Design review of a nanobody against a sponge death domain-containing protein

The target was a death domain-containing protein from Amphimedon queenslandica.

Target sequence: MPNPELLMKKVPLQRDLLRLFNGQSDQWQTIGTGLGVSHSDLMPLPGQALNNLGMIFDRWLKAYKNVTWKAICNLCEDWDQLGQSKAKVAKFLESDRAHEEYGTKPDFDG

Starting nanobody, numbered sequentially and not by an antibody scheme: EVQLVESGGGLVQAGGSLRLSCVASGITISDNLMAWYRQPPGNERDWVATIFKGGTNYADSVKGRFTVSRDNAKNTLYLQMNSLEPEDTATYYCWDFRDDIWGQGTLVTVSS

All structures and binding effects described here came from computational prediction, not from measurement at the bench.

The first mutant carried T56M in the nanobody's CDR2, where Thr56 only grazed the target's Gln48 and Asn51. It came out about level with the starting design, which remained the incumbent. The methionine just brushed Asn51, and binder Asn57 picked up a contact with target Met55, suggesting that this peripheral side chain contributed little itself.

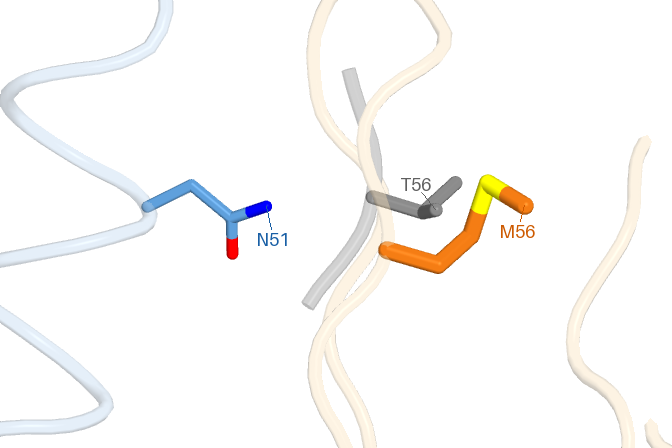
T56M beside target Asn51, with the old side chain in gray, the new one in orange and the target in blue. In every panel, a dashed line is a polar contact in that particular model; the text counts only contacts that most of the models share.

D100F replaced a CDR3 aspartate that formed salt bridges with the target's Arg15 and Arg97 and lay against Arg19. The result was a large predicted loss. The mutant could not be placed reliably on the target, probably because a neutral ring offered no countercharge to three clustered arginines.

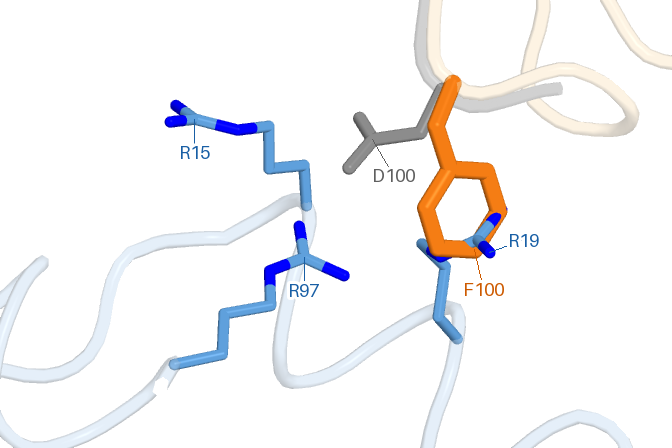
D100F overlaid on the incumbent's pose, with target Arg15, Arg19 and Arg97.

In CDR2, G55K added a long, positive side chain to a glycine whose backbone hydrogen-bonded to target Asn51. The calculation disfavored it and gave no dependable binding mode. Glycine permits backbone angles that other residues resist, and the loop may have needed that freedom.

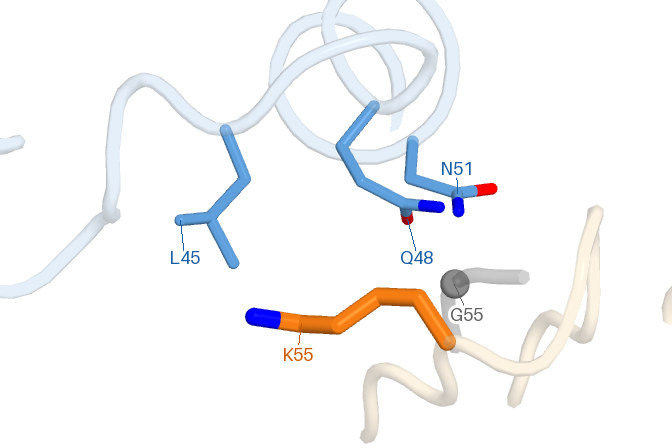
G55K with target Leu45, Gln48 and Asn51.

L33F enlarged a CDR1 leucine that rested on target Leu50. The prediction was essentially unchanged, and the swap was not kept. The ring reached Leu18 and Asn51 as well as Leu50, and binder Asn57 again met target Met55. There seemed to be room for a larger hydrophobic group, but no reward for it.

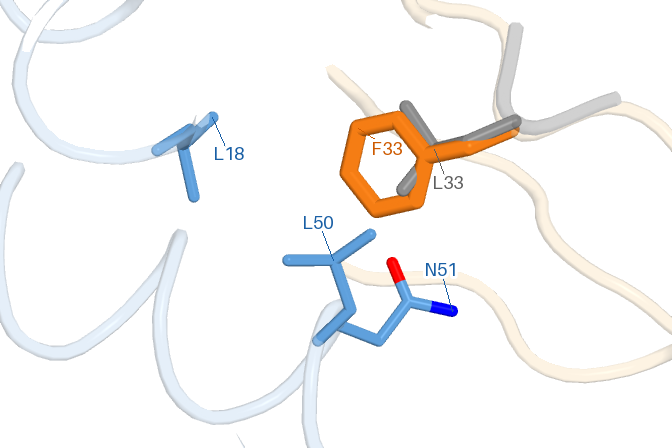
L33F with target Leu18, Leu50 and Asn51.

D99E lengthened a CDR3 acid that had only marginal contact with target Arg19. This mutant came out behind in the prediction, with its placement uncertain. The charge was preserved, and so faint an original contact did not explain the loss.

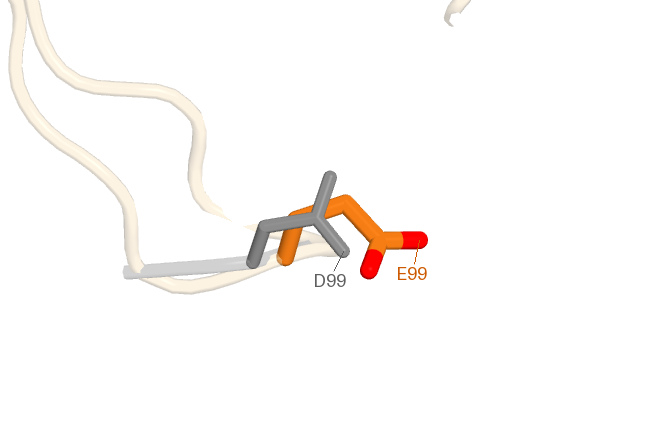
D99E, with no target residue near enough to be drawn.

F97Q and D100Q changed two CDR3 residues together. Phe97 had nestled among the target's Leu18, Arg19, Asn22 and Leu50, with a backbone hydrogen bond to Arg19, while Asp100 had paired with Arg15 and Arg97. The pair was strongly disfavored. No trustworthy complex emerged, and the missing ring, the missing charge or both could have been responsible.

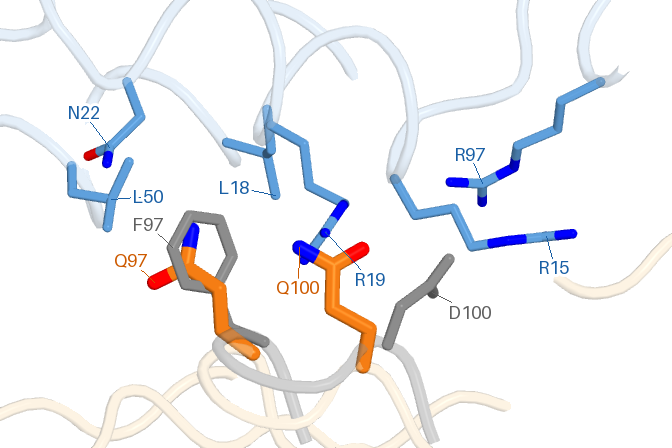
F97Q and D100Q overlaid on the incumbent's pose, with target Arg15, Leu18, Arg19, Asn22, Leu50 and Arg97.

F97N altered only the ring lying between target Leu18, Arg19, Asn22 and Leu50. It was expected to hurt binding, and the pose became doubtful. A small amide was likely a poor partner for the two leucines and the aliphatic stem of the arginine.

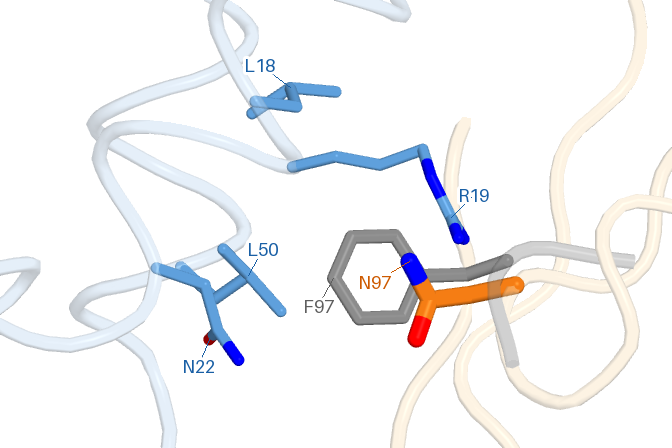
F97N overlaid on the incumbent's pose, with target Leu18, Arg19, Asn22 and Leu50.

Y58F, at a CDR2 tyrosine that skimmed target Met55, was combined with D100Y at the aspartate facing the target's arginines. The mutant fell far behind in the prediction and found no convincing pose. Losing the acid was the likelier cause, given D100F, although neither of these swaps was tested alone.

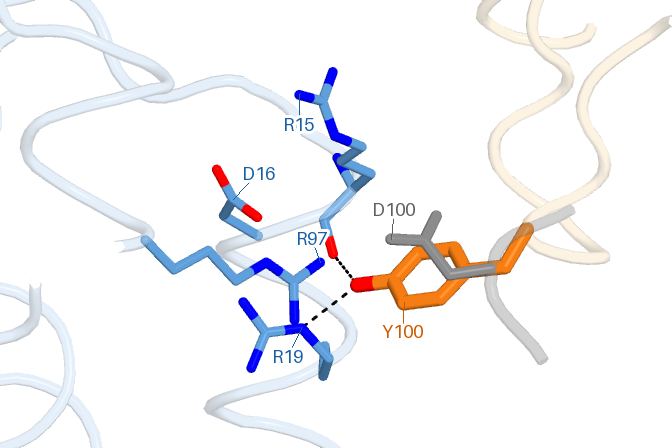
D100Y with target Arg15, Asp16, Arg19 and Arg97.

L33Y and F97N changed two binder residues that both leaned on target Leu50. Together they gave a predicted loss and an unresolved binding mode. F97N had done much the same alone, so the tyrosine evidently offered no rescue, though its own effect remained unclear.

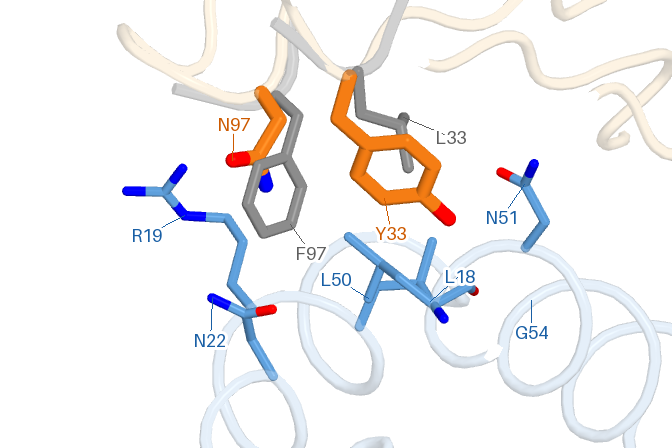
L33Y and F97N overlaid on the incumbent's pose, with target residues including Leu18, Arg19, Leu50 and Asn51.

F52N exchanged another ring resting on target Leu50, this one in CDR2, for a small amide. It came out ahead in the prediction and became the incumbent. The new asparagine hydrogen-bonded to target Asn51, and framework Glu44 gained a salt bridge with target Lys105. A polar partner for Asn51 was apparently worth more than further cover for Leu50, which binder Leu33 and Phe97 already supplied.

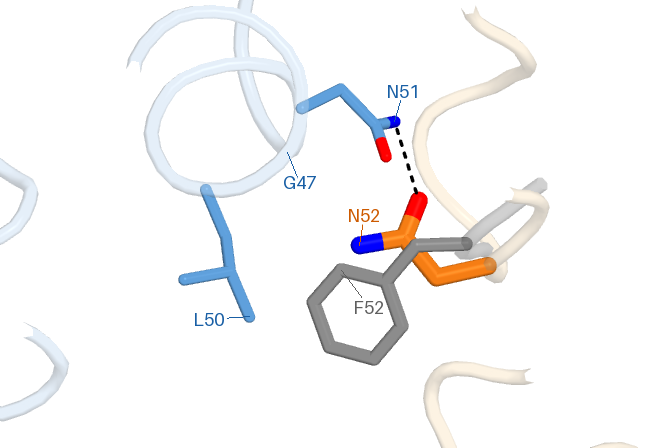
F52N with target Gly47, Leu50 and Asn51.

On that background, G54D placed an acid at a CDR2 glycine lying lightly against the target's Pro46, Gly47, Gln48 and Asn51. The calculation disfavored it heavily and left the pose unsettled. A side chain may have crowded this close approach to the target's loop or strained the binder's own turn.

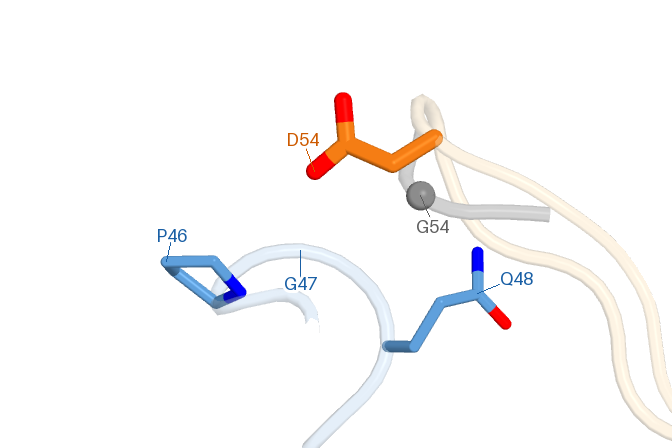
G54D with target Pro46, Gly47 and Gln48.

G54I put a branched side chain at the same glycine, while F97Q removed the ring beside target Leu18 and Leu50. A large predicted loss followed, with no reliable placement. Both positions had already proved sensitive to other swaps, so the blame could not be divided.

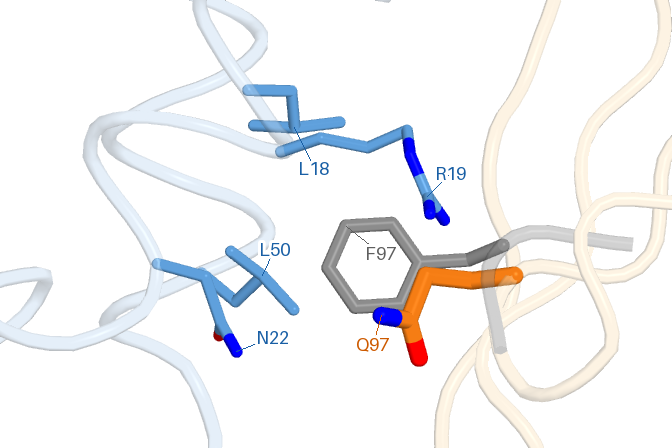
F97Q overlaid on the incumbent's pose, with target Leu18, Arg19, Asn22 and Leu50.

L33P and F97K replaced both remaining binder contacts with target Leu50. The combination was expected to hurt badly, and no credible complex was found. Proline may have distorted the backbone at the end of CDR1, and lysine would have brought positive charge next to target Arg19, but neither effect was isolated.

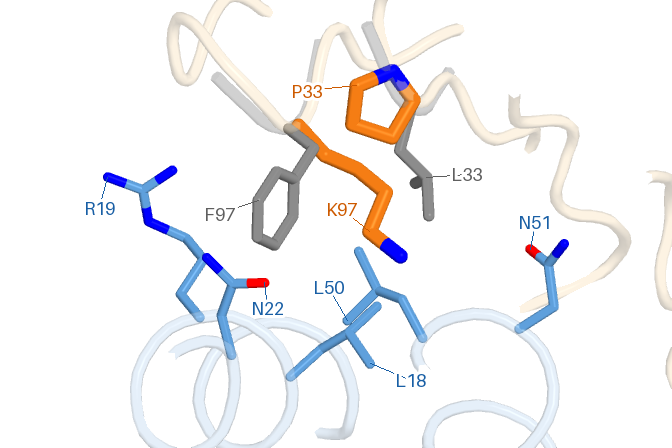
L33P and F97K overlaid on the incumbent's pose, with target Leu18, Arg19, Asn22, Leu50 and Asn51.

A59W enlarged a CDR2 alanine that just reached target Asp58 and Lys62, and F97Y added a hydroxyl to the ring among target Leu18, Arg19, Asn22 and Leu50. This mutant finished well behind in the prediction, its orientation uncertain. Either the bulky indole or the new polar tip could have disturbed the fit.

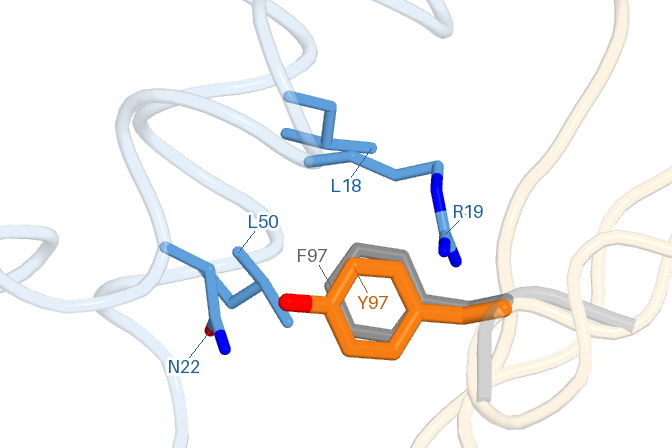
F97Y overlaid on the incumbent's pose, with target Leu18, Arg19, Asn22 and Leu50.

T56M returned alongside N57S in CDR2. Thr56 had grazed target Gln48 and Asn51, while Asn57 had hydrogen-bonded to the backbone of Asn51 and pressed against both it and Met55. The pair produced a large predicted gain and was carried forward with F52N as the new incumbent. Binder Met56 remained peripheral, and Ser57 kept only the packing against Asn51, so added contacts did not explain the result. A smaller residue may have let the loop settle better, but N57S was never tried alone, and the neutral result for T56M predated F52N.

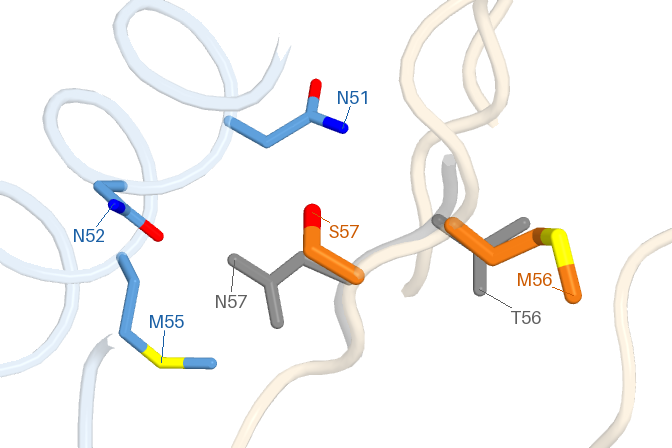
T56M and N57S with target Asn51, Asn52 and Met55.

G54Q changed the CDR2 glycine whose backbone now hydrogen-bonded to target Gln48. The swap was disfavored by the calculation. Glutamine lay against target Gly47, but the bond to Gln48 disappeared, as did the one from binder Gly55 to target Asn51. As with aspartate, having a side chain here seemed to upset the turn.

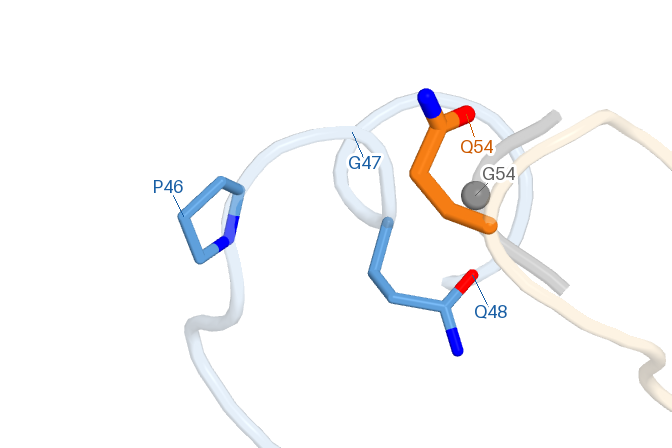
G54Q with target Pro46, Gly47 and Gln48.

T50V swapped a hydroxyl for a methyl at a CDR2 threonine that had hydrogen-bonded to target Asn51 in the starting design but now scarcely met it. The predicted loss was large. Valine packed against Asn51, and binder Asn52 gained a hydrogen bond to the backbone of target Gly47, so the contacts offered no explanation. The hydroxyl may have suited these polar surroundings better.

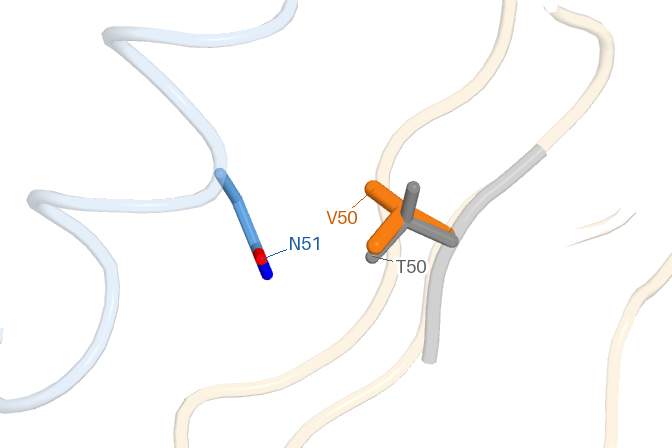
T50V with target Asn51.

F97Y was then tried alone, at the ring held among target Leu18, Arg19, Asn22 and Leu50. It came out far behind in the prediction. Tyrosine kept every contact and added a hydrogen bond to Asn22, leaving no obvious defect. Taken with F97N, this suggested a site where polar groups cost more to bury than they repaid.

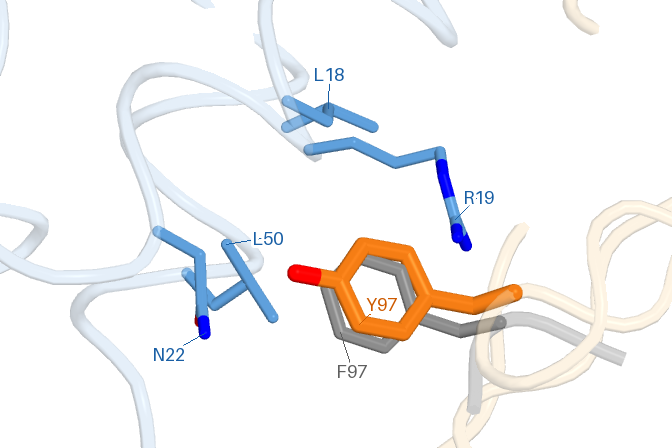
F97Y with target Leu18, Arg19, Asn22 and Leu50.

G55R and Y58F changed the CDR2 glycine bonded to target Asn51 and the tyrosine skimming target Met55. The calculation strongly disfavored them. Arginine kept the backbone bond and lay against target Leu45 and Gln48, while Phe58 still only brushed Met55. However, the hydrogen bonds from binder Asn52 to target Asn51 and from binder Gly54 to target Gln48 were lost. A disturbed turn would fit the G55K result, though Y58F could not be cleared.

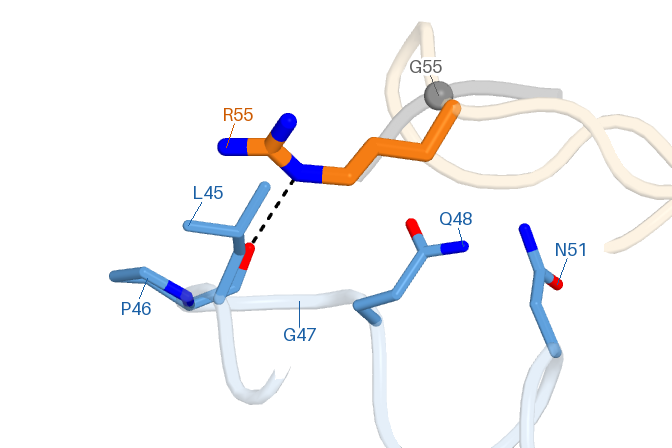
G55R with target Leu45, Pro46, Gly47, Gln48 and Asn51.

The best design overall carried F52N, T56M and N57S. It came out far ahead of the start in the prediction, with moderate confidence in its modelled interface.

Final sequence: EVQLVESGGGLVQAGGSLRLSCVASGITISDNLMAWYRQPPGNERDWVATINKGGMSYADSVKGRFTVSRDNAKNTLYLQMNSLEPEDTATYYCWDFRDDIWGQGTLVTVSS

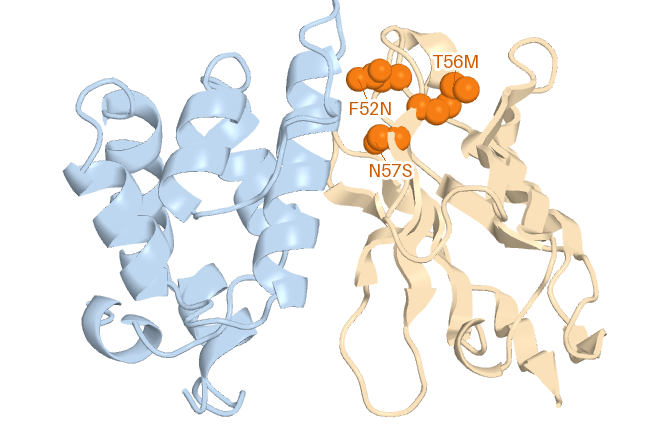
The whole final complex, with the target in pale blue, the binder in pale orange and the changed side chains as orange spheres.

The predictions favored a CDR3 with a plain phenylalanine at position 97, against target Leu18, Arg19, Asn22 and Leu50, and an aspartate at 100, which in the final model paired with target Arg97 and lay against Arg19. Aspartate was preferred to glutamate at 99. In CDR1, position 33 accepted either leucine or phenylalanine against target Leu50.

Around target Gln48 and Asn51, the predictions favored a compact, mostly polar CDR2, with Thr50, Asn52, glycines at 54 and 55, and Ser57 accompanied by Met56.

Other modelled contacts were never tested by a swap. Binder Trp95 and Trp102 lay against target Arg15, Tyr37 hydrogen-bonded to target Gln14, and Trp47 covered target Gln14, Met55 and Asp58. Binder Glu44, Asp46 and Asp60 paired with target Lys105, Lys62 and Arg59, respectively.

The changes to avoid, according to the calculations, were polar groups at binder position 97, loss of the acid at 100, valine at 50 and side chains on either glycine of the CDR2 turn. Extra contacts alone were a poor guide to predicted gain.